Editing a nanobody against tail completion protein gp17

The target, tail completion protein gp17 from Hymenobacter, possibly one domain of it: MEPGQLIFARLSQAPSVGGLLQHVRDGQPEVKIYPVQAPEETPRPYLVYQLISRVPDGSALCELDDVVRVQVSMFADTYAEICTLANALRRQLHRYETAGAALELANEFDHPKTAGALCFFRSQDYRVELAPD

The starting binder, a 120-residue nanobody: EVQLAESGGGLVEPGGSLRLSCAASGRISSIDSIGWGRQAPGKQRELVATITSDGSIDYVDSVKGRFTISRDNAKNTVYLQMNSLKPEDTAVYYCNAMRIVDGYIARQSWGQGTQVTVSS

Predicted starting complex, target first:
Amino acid sequence: MEPGQLIFARLSQAPSVGGLLQHVRDGQPEVKIYPVQAPEETPRPYLVYQLISRVPDGSALCELDDVVRVQVSMFADTYAEICTLANALRRQLHRYETAGAALELANEFDHPKTAGALCFFRSQDYRVELAPD
Amino acid sequence: EVQLAESGGGLVEPGGSLRLSCAASGRISSIDSIGWGRQAPGKQRELVATITSDGSIDYVDSVKGRFTISRDNAKNTVYLQMNSLKPEDTAVYYCNAMRIVDGYIARQSWGQGTQVTVSS
Repeated sequence: MEPGQLIFARLSQAPSVGGLLQHVRDGQPEVKIYPVQAPEETPRPYLVYQLISRVPDGSALCELDDVVRVQVSMFADTYAEICTLANALRRQLHRYETAGAALELANEFDHPKTAGALCFFRSQDYRVELAPD
Repeated sequence: EVQLAESGGGLVEPGGSLRLSCAASGRISSIDSIGWGRQAPGKQRELVATITSDGSIDYVDSVKGRFTISRDNAKNTVYLQMNSLKPEDTAVYYCNAMRIVDGYIARQSWGQGTQVTVSS
């Protein structure tokens, strides 16, 4: 199971997240949730998710579970939009469990807005525990 | 593909209630979520309420606490109970079905829409 696909499916189906990120490009609807990097000239707000690390758990006395870190980054024109998205992301992903995975918010931080910066930028790091089967 | 048929729209005064219905037919076993969107004049269509195949429910913040989504699996029907309606809720309401394709594409099907007008 790819952890990014799980996050994409969860968030894109949620009105409080994916519903805020609806877009039409070349007549085709899309949800502005992208792996690694958003397409050029994507209007804000949008999300980017990225695998940070994947570590197999190989304890001889325990079930083998991969531990992954996935970062979800929010880009928006206003800080209020960031706060809305961040709260919605946490509601959707923190302690979210499926048969094959469990997610937990591990860290959250704002990136400093420098002079000349065009948008606000916040990241949430999720620890994703994947079942071996 | 999936066929979606909405009903229940109308004219209502502020503070009133309406109940929308959406009957789903066709390839409904492949749907990952079903729900409602709306489009006000001059605005982009937005998702409002969704129920996933595993039963998870989510709402856009502007309707949370006022709208309730539910489904009747025996009838393949999804309902949107809209209470405490406000003039800003005036829109065409569309039934929506979503399918996740290849893990990276959220493909949506929309019904024809039903008009909801909140006006005194």

Residues are numbered sequentially along each chain, without antibody numbering. The site on the target included helical residues Gln5, Phe8, Ala9, Ser12 and Gln13, the loop from Ala14 to Ser16, and a strand region around Gln22. The binder approached with its three complementarity-determining regions (CDRs) and part of its framework. All structures and effects were computed rather than determined by experiment. Each trial was compared with the baseline, the best design up to that point.

1. Tyr104→His, in CDR3, was evaluated for its effect on binding, and the prediction was favorable. The tyrosine had rested against target Gln5, whereas the smaller histidine ring met target Pro35, plausibly a better fit. This outweighed the loss of binder Asp58's contacts with target Ala14 and Ser16, and His104 joined the baseline.

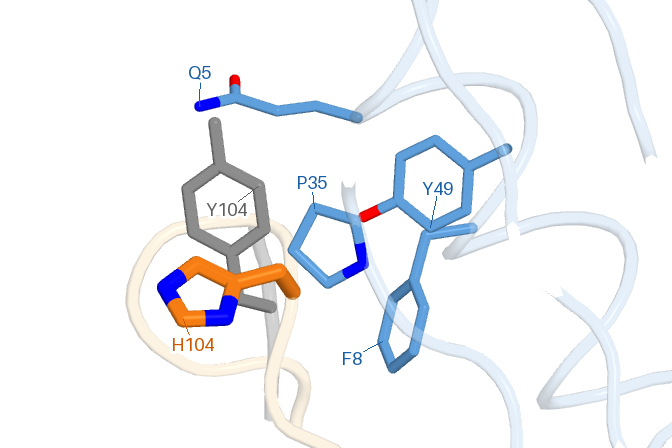
Tyr104→His near target Gln5, Phe8, Pro35 and Tyr49, with the old side chain gray, the new one orange and target residues blue. Dashes in these pictures mark polar contacts in a single prediction; the discussion ignores those that don't recur across predictions.

2. With Asp58→Thr in CDR2, the target was expected to find the binder a far looser partner. Aspartate had lain against target Pro15 and hydrogen-bonded to target Gln92. The variant could not be placed reliably, so its contacts are unknown; a neutral, branched threonine may be a poor substitute for the carboxylate. Asp58 stayed.

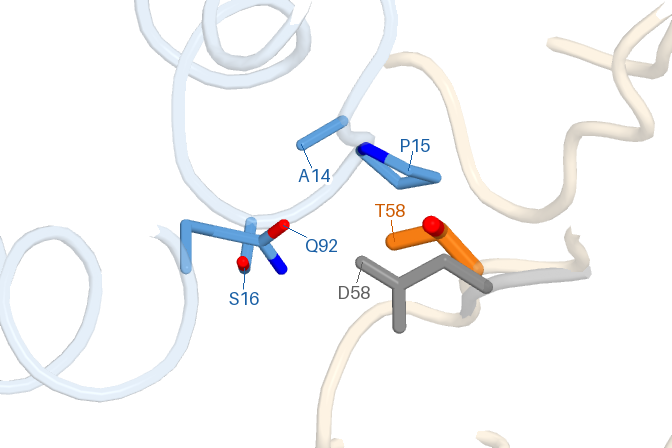
Asp58→Thr, laid onto the earlier design's pose, with target Ala14, Pro15, Ser16 and Gln92.

3. The predicted effect of Asp102→Glu, in CDR3, was neutral. Both side chains only grazed target Gln5, so the extra methylene apparently had nothing to engage. The baseline was unchanged.

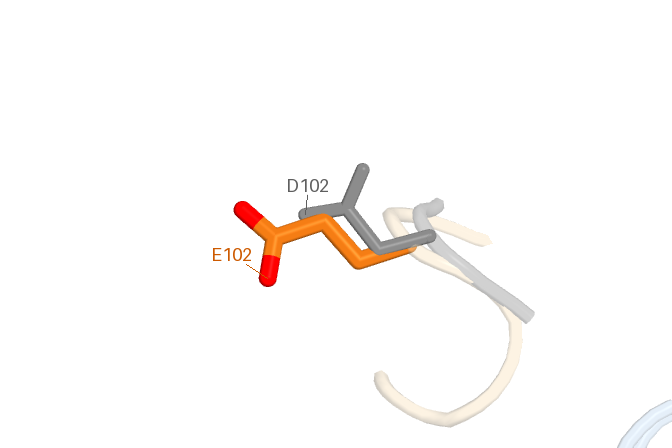
Asp102→Glu, with no target residue close enough to be drawn.

4. Under Gly103→Glu and Ala106→Pro, both in CDR3, the modelled interface became weaker. Glutamate pressed against target Gln5, which glycine had only brushed, and proline kept alanine's contacts with target Phe8 and Val31. Hydrogen bonds appeared in CDR1 and CDR2, but binder His104 left target Pro35 and binder Met98 left target Ser12. Both edits restrict the backbone and may have reshaped the loop, though neither could be blamed alone. They were discarded.

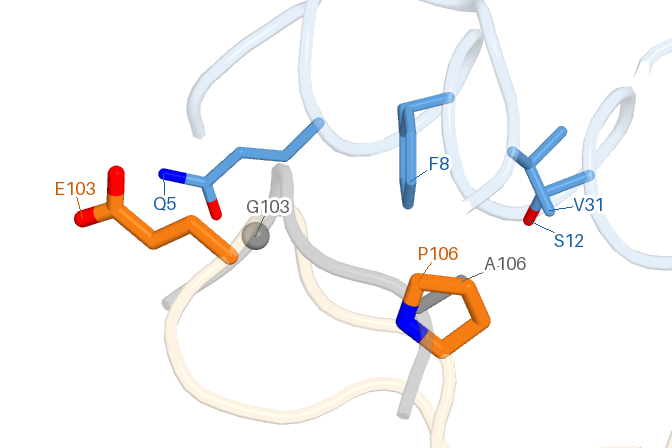
Gly103→Glu and Ala106→Pro with target Gln5, Phe8, Ser12 and Val31.

5. Asp32→Pro in CDR1 and Ile105→Gln in CDR3 were evaluated together, and the computed verdict was unfavorable. Before and after, these positions made only glancing contact with target Gln13 and Phe8, respectively. The cost was probably indirect: binder Ser33 lost its hydrogen bond to Gln13 and binder Ala106 lost touch with target Val31, although binder His104 gained a bond to target Tyr49. Neither edit was kept.

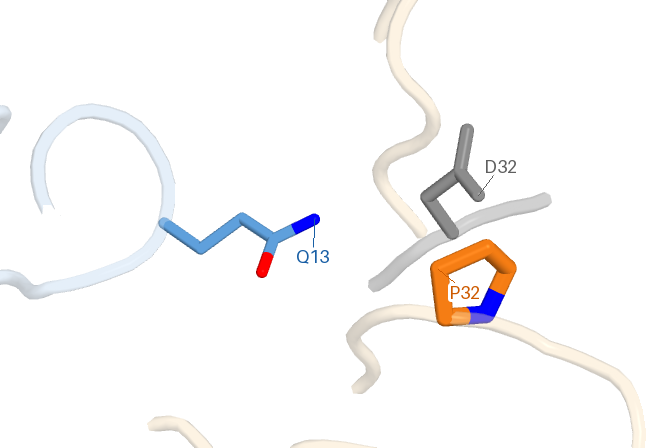
Asp32→Pro with target Gln13.

6. With Asp32→Asn in CDR1 and Gln108→Ile in CDR3, the binder was predicted to be a tighter partner. Position 32 went from skimming target Gln13 to making no consistent contact. Gln108 had hydrogen-bonded to target Gln22; isoleucine instead nestled against Gln22, Pro29, Glu30 and Val31, while its backbone bonded to Gln28 and the Pro29 backbone. Binder Ala106 also paired backbones with Val31, and binder Thr50 bonded to Gln13 as Ser33 let go. Isoleucine favors an extended backbone and may have helped CDR3 lie along the target's strand, but this trial could not separate the edits. Both entered the baseline.

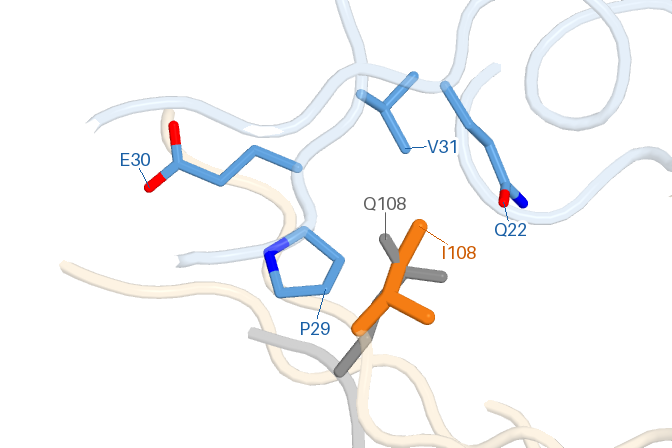
Gln108→Ile with target Gln22, Pro29, Glu30 and Val31.

7. The computed effect of Gly103→Ala, in CDR3, was strongly negative. Glycine had lightly touched target Gln5, Phe8 and Tyr49, and alanine settled against Gln5. Farther along the loop, binder Ile105 lost target Glu30 and the binder Ile108 backbone lost its bond to target Gln28. These changes did not readily explain so large a penalty for one methyl group. Gly103 was retained.

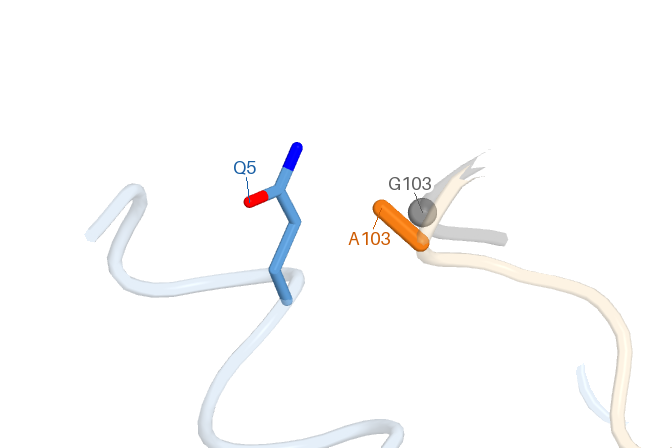
Gly103→Ala with target Gln5.

8. Under Ile100→Met, in CDR3, the interface was predicted to weaken. Methionine preserved the contacts with target Phe8 and Ala9 and also reached Gln13, but the bonds from binder Thr50 to Gln13 and from binder Ile108 to target Gln28 disappeared. A compact, branched side chain may suit this nonpolar helical patch better than a flexible one. The baseline kept Ile100.

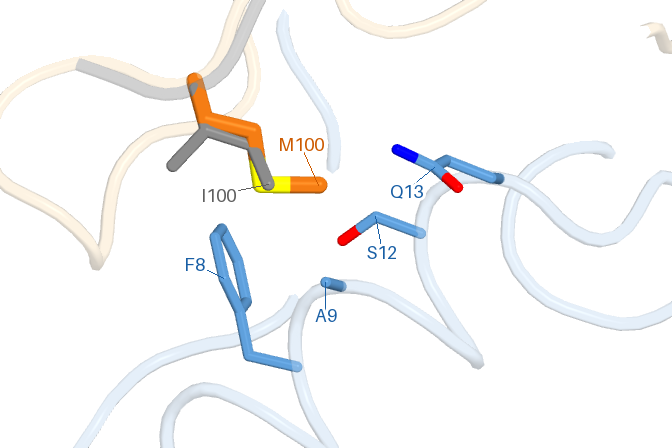
Ile100→Met with target Phe8, Ala9, Ser12 and Gln13.

9. Met98→Ile, at the base of CDR3, was evaluated, and the prediction was favorable. Methionine had touched target Ser12 and Gln13, while isoleucine touched only Gln13. Binder Ser33 recovered its bond to Gln13 as Thr50 released it, and the backbone of framework Arg45 bonded to target Gln22. The shorter, stiffer side chain may have let its neighbors seat better. Ile98 was carried forward.

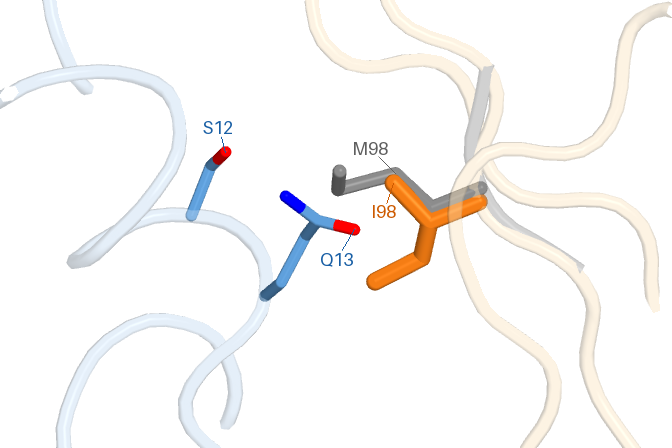
Met98→Ile with target Ser12 and Gln13.

10. With Ser33→Asn in CDR1 and Ala106→Leu in CDR3, the binder was expected to be a much looser partner. Asparagine maintained serine's hydrogen bond to target Gln13. Leucine still touched target Val31 but lost the backbone pairing with it, and met Ser12 and Gln13 instead of Phe8. The whole binder shifted, breaking framework contacts with target Pro15, Gly19 and Gln22. Extra bulk at either position could have been responsible, and both edits were dropped.

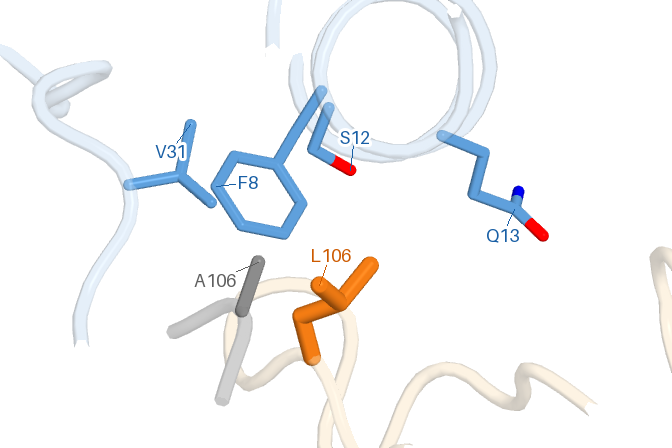
Ala106→Leu with target Phe8, Ser12, Gln13 and Val31.

11. The predicted effect of Ile108→Gln, which restored the starting CDR3 residue, was strongly negative. Glutamine regained its hydrogen bond to target Gln22 but gave up the packing against Pro29, Glu30 and Val31. The backbone bonds from binder positions 106 and 108 to that strand went too. This single reversal suggested that isoleucine had driven the gain in trial 6, and Ile108 remained.

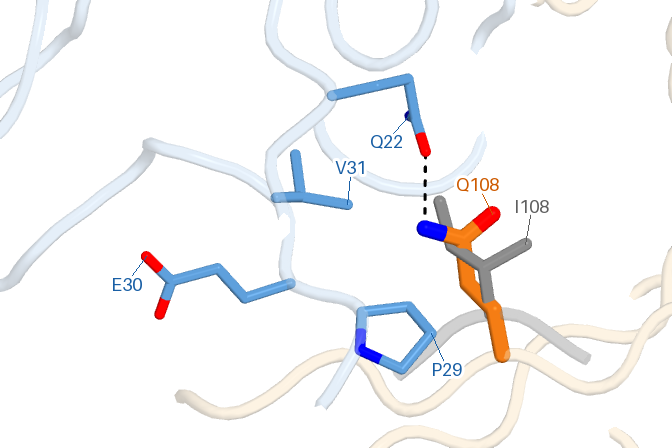
Ile108→Gln with target Gln22, Pro29, Glu30 and Val31.

12. Under Ser33→Thr, in CDR1, the modelled interface became much weaker. Threonine touched and hydrogen-bonded to target Gln13 just as serine had, so the local contacts did not explain the result. Binder Val60 lost target Pro15 and binder Ile108 lost its bond to target Gln28, perhaps because the added methyl nudged the binder. The edit was rejected.

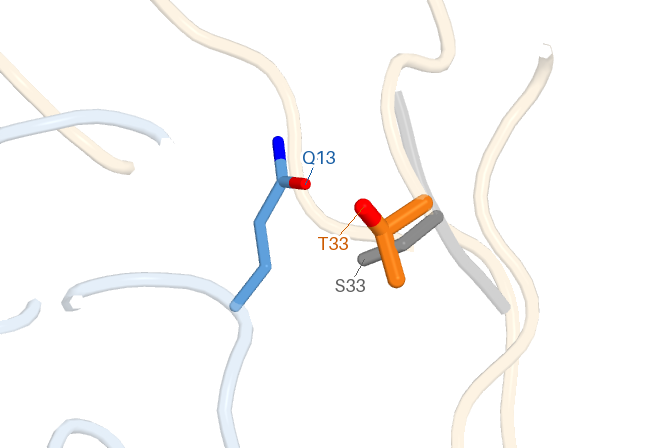
Ser33→Thr with target Gln13.

13. Ile98→Leu and Ile108→Gln, both in CDR3, were evaluated together, and the prediction was highly unfavorable. Leucine lay against target Ser12 instead of Gln13. Glutamine bonded to target Gln22 and kept some hold on Pro29 and Val31, but lost Gln28 and Glu30, while binder Ala106 lost its backbone pairing. Since Ile108→Gln was very costly alone, leucine's own effect remained uncertain. Both isoleucines stayed.

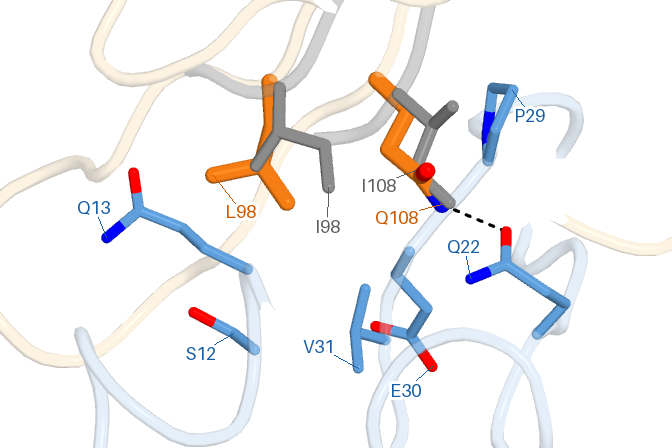
Ile98→Leu and Ile108→Gln with target Ser12, Gln13, Gln22, Pro29, Glu30 and Val31.

14. With Thr50→Ser in CDR2, the binder was predicted to be an essentially unchanged partner. Serine kept the contact with target Pro15 and added a hydrogen bond to the target Gln13 backbone. Binder Ser33 and Ile108 lost their bonds to target Gln13 and Gln28, so the changes may have cancelled. Thr50 was retained.

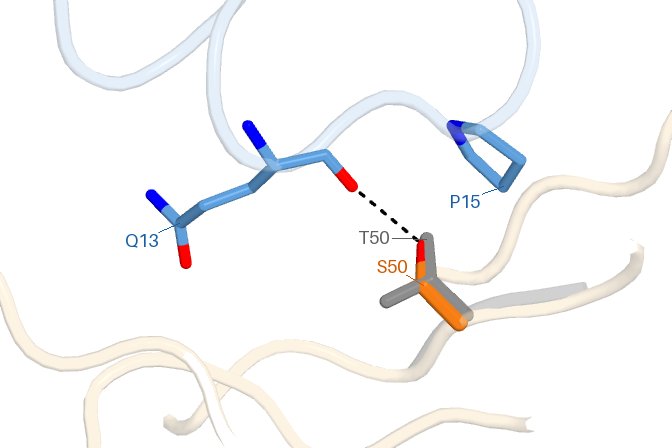
Thr50→Ser with target Gln13 and Pro15.

15. The computed effect of Thr52→Leu, in CDR2, was neutral. Both residues leaned on target Gln13. Binder Ser53 took over from Ser33 in bonding to Gln13, and binder Asp54 formed a salt bridge with target Arg10. Such polar contacts may only repay the cost of displacing water. The baseline stood.

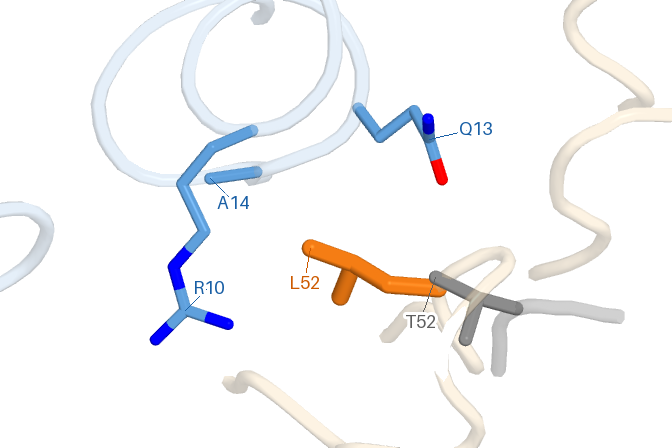
Thr52→Leu with target Arg10, Gln13 and Ala14.

16. Under Gly103→Asp, in CDR3, the predicted interface became neither stronger nor weaker. Aspartate rested on target Gln5, as alanine had, but no contacts elsewhere changed. Size alone therefore could not account for trial 7. Aspartate adopts glycine-like turn conformations more readily than alanine, which is one possible explanation. Gly103 stayed.

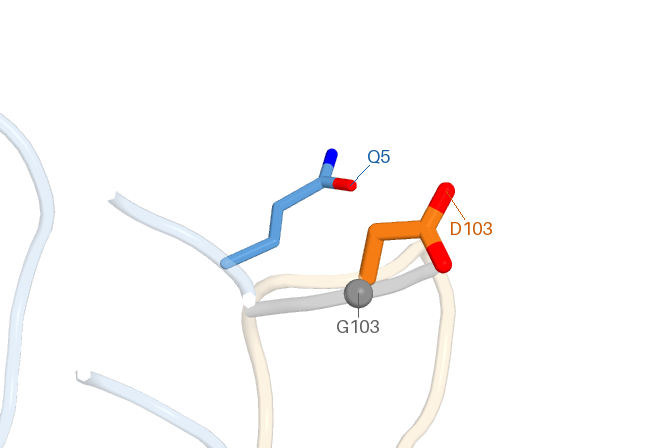
Gly103→Asp with target Gln5.

17. Ser33→Pro, in CDR1, was evaluated, and the prediction was strongly unfavorable. Proline still touched target Gln13 but had no hydroxyl to bond with it. As with threonine, binder Val60 lost target Pro15 and binder Ile108 lost its bond to target Gln28. Because threonine kept the Gln13 bond and also fared badly, shape probably mattered more than that bond. Ser33 was kept.

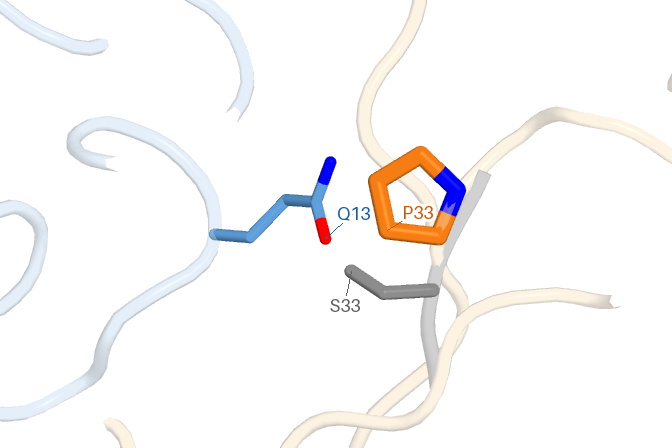
Ser33→Pro with target Gln13.

The best design was the baseline set in trial 9, carrying Asp32→Asn, Met98→Ile, Tyr104→His and Gln108→Ile. Its interface was modelled with confidence, and it was predicted to bind far better than the starting design.

Its sequence: EVQLAESGGGLVEPGGSLRLSCAASGRISSINSIGWGRQAPGKQRELVATITSDGSIDYVDSVKGRFTISRDNAKNTVYLQMNSLKPEDTAVYYCNAIRIVDGHIARISWGQGTQVTVSS

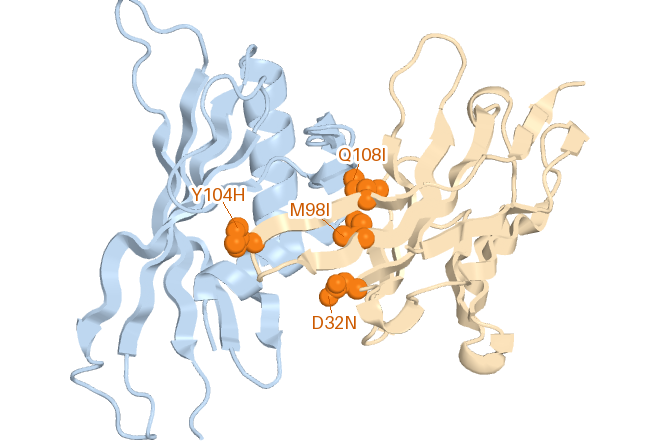
The final complex, with the target pale blue, the binder pale orange and side chains that differ from the start as orange spheres.

Against this target, the predictions favor a CDR3 that lies along the strand from Gln28 to Val31. Binder position 108 called for branched, nonpolar isoleucine, with backbone bonds from positions 106 and 108, and binder Arg107 formed a salt bridge with target Glu30. Facing the target's helix, isoleucine was preferred to methionine at binder positions 98 and 100, beside Gln13 and the Phe8–Ala9 patch, while histidine at 104 met target Pro35. Small serine suited binder position 33 beside Gln13, and aspartate suited 58 beside target Pro15 and Gln92. Binder Leu47, Thr50 and Val60 also covered Pro15.

The predictions argue against glutamine at 108, threonine at 58, alanine at 103, and threonine or proline at 33. Replacements for Ala106 were tried only in pairs but fared poorly, so alanine remains the cautious choice. Ser50, Leu52, Glu102 and Asp103 were tolerated without benefit, even where new polar contacts appeared.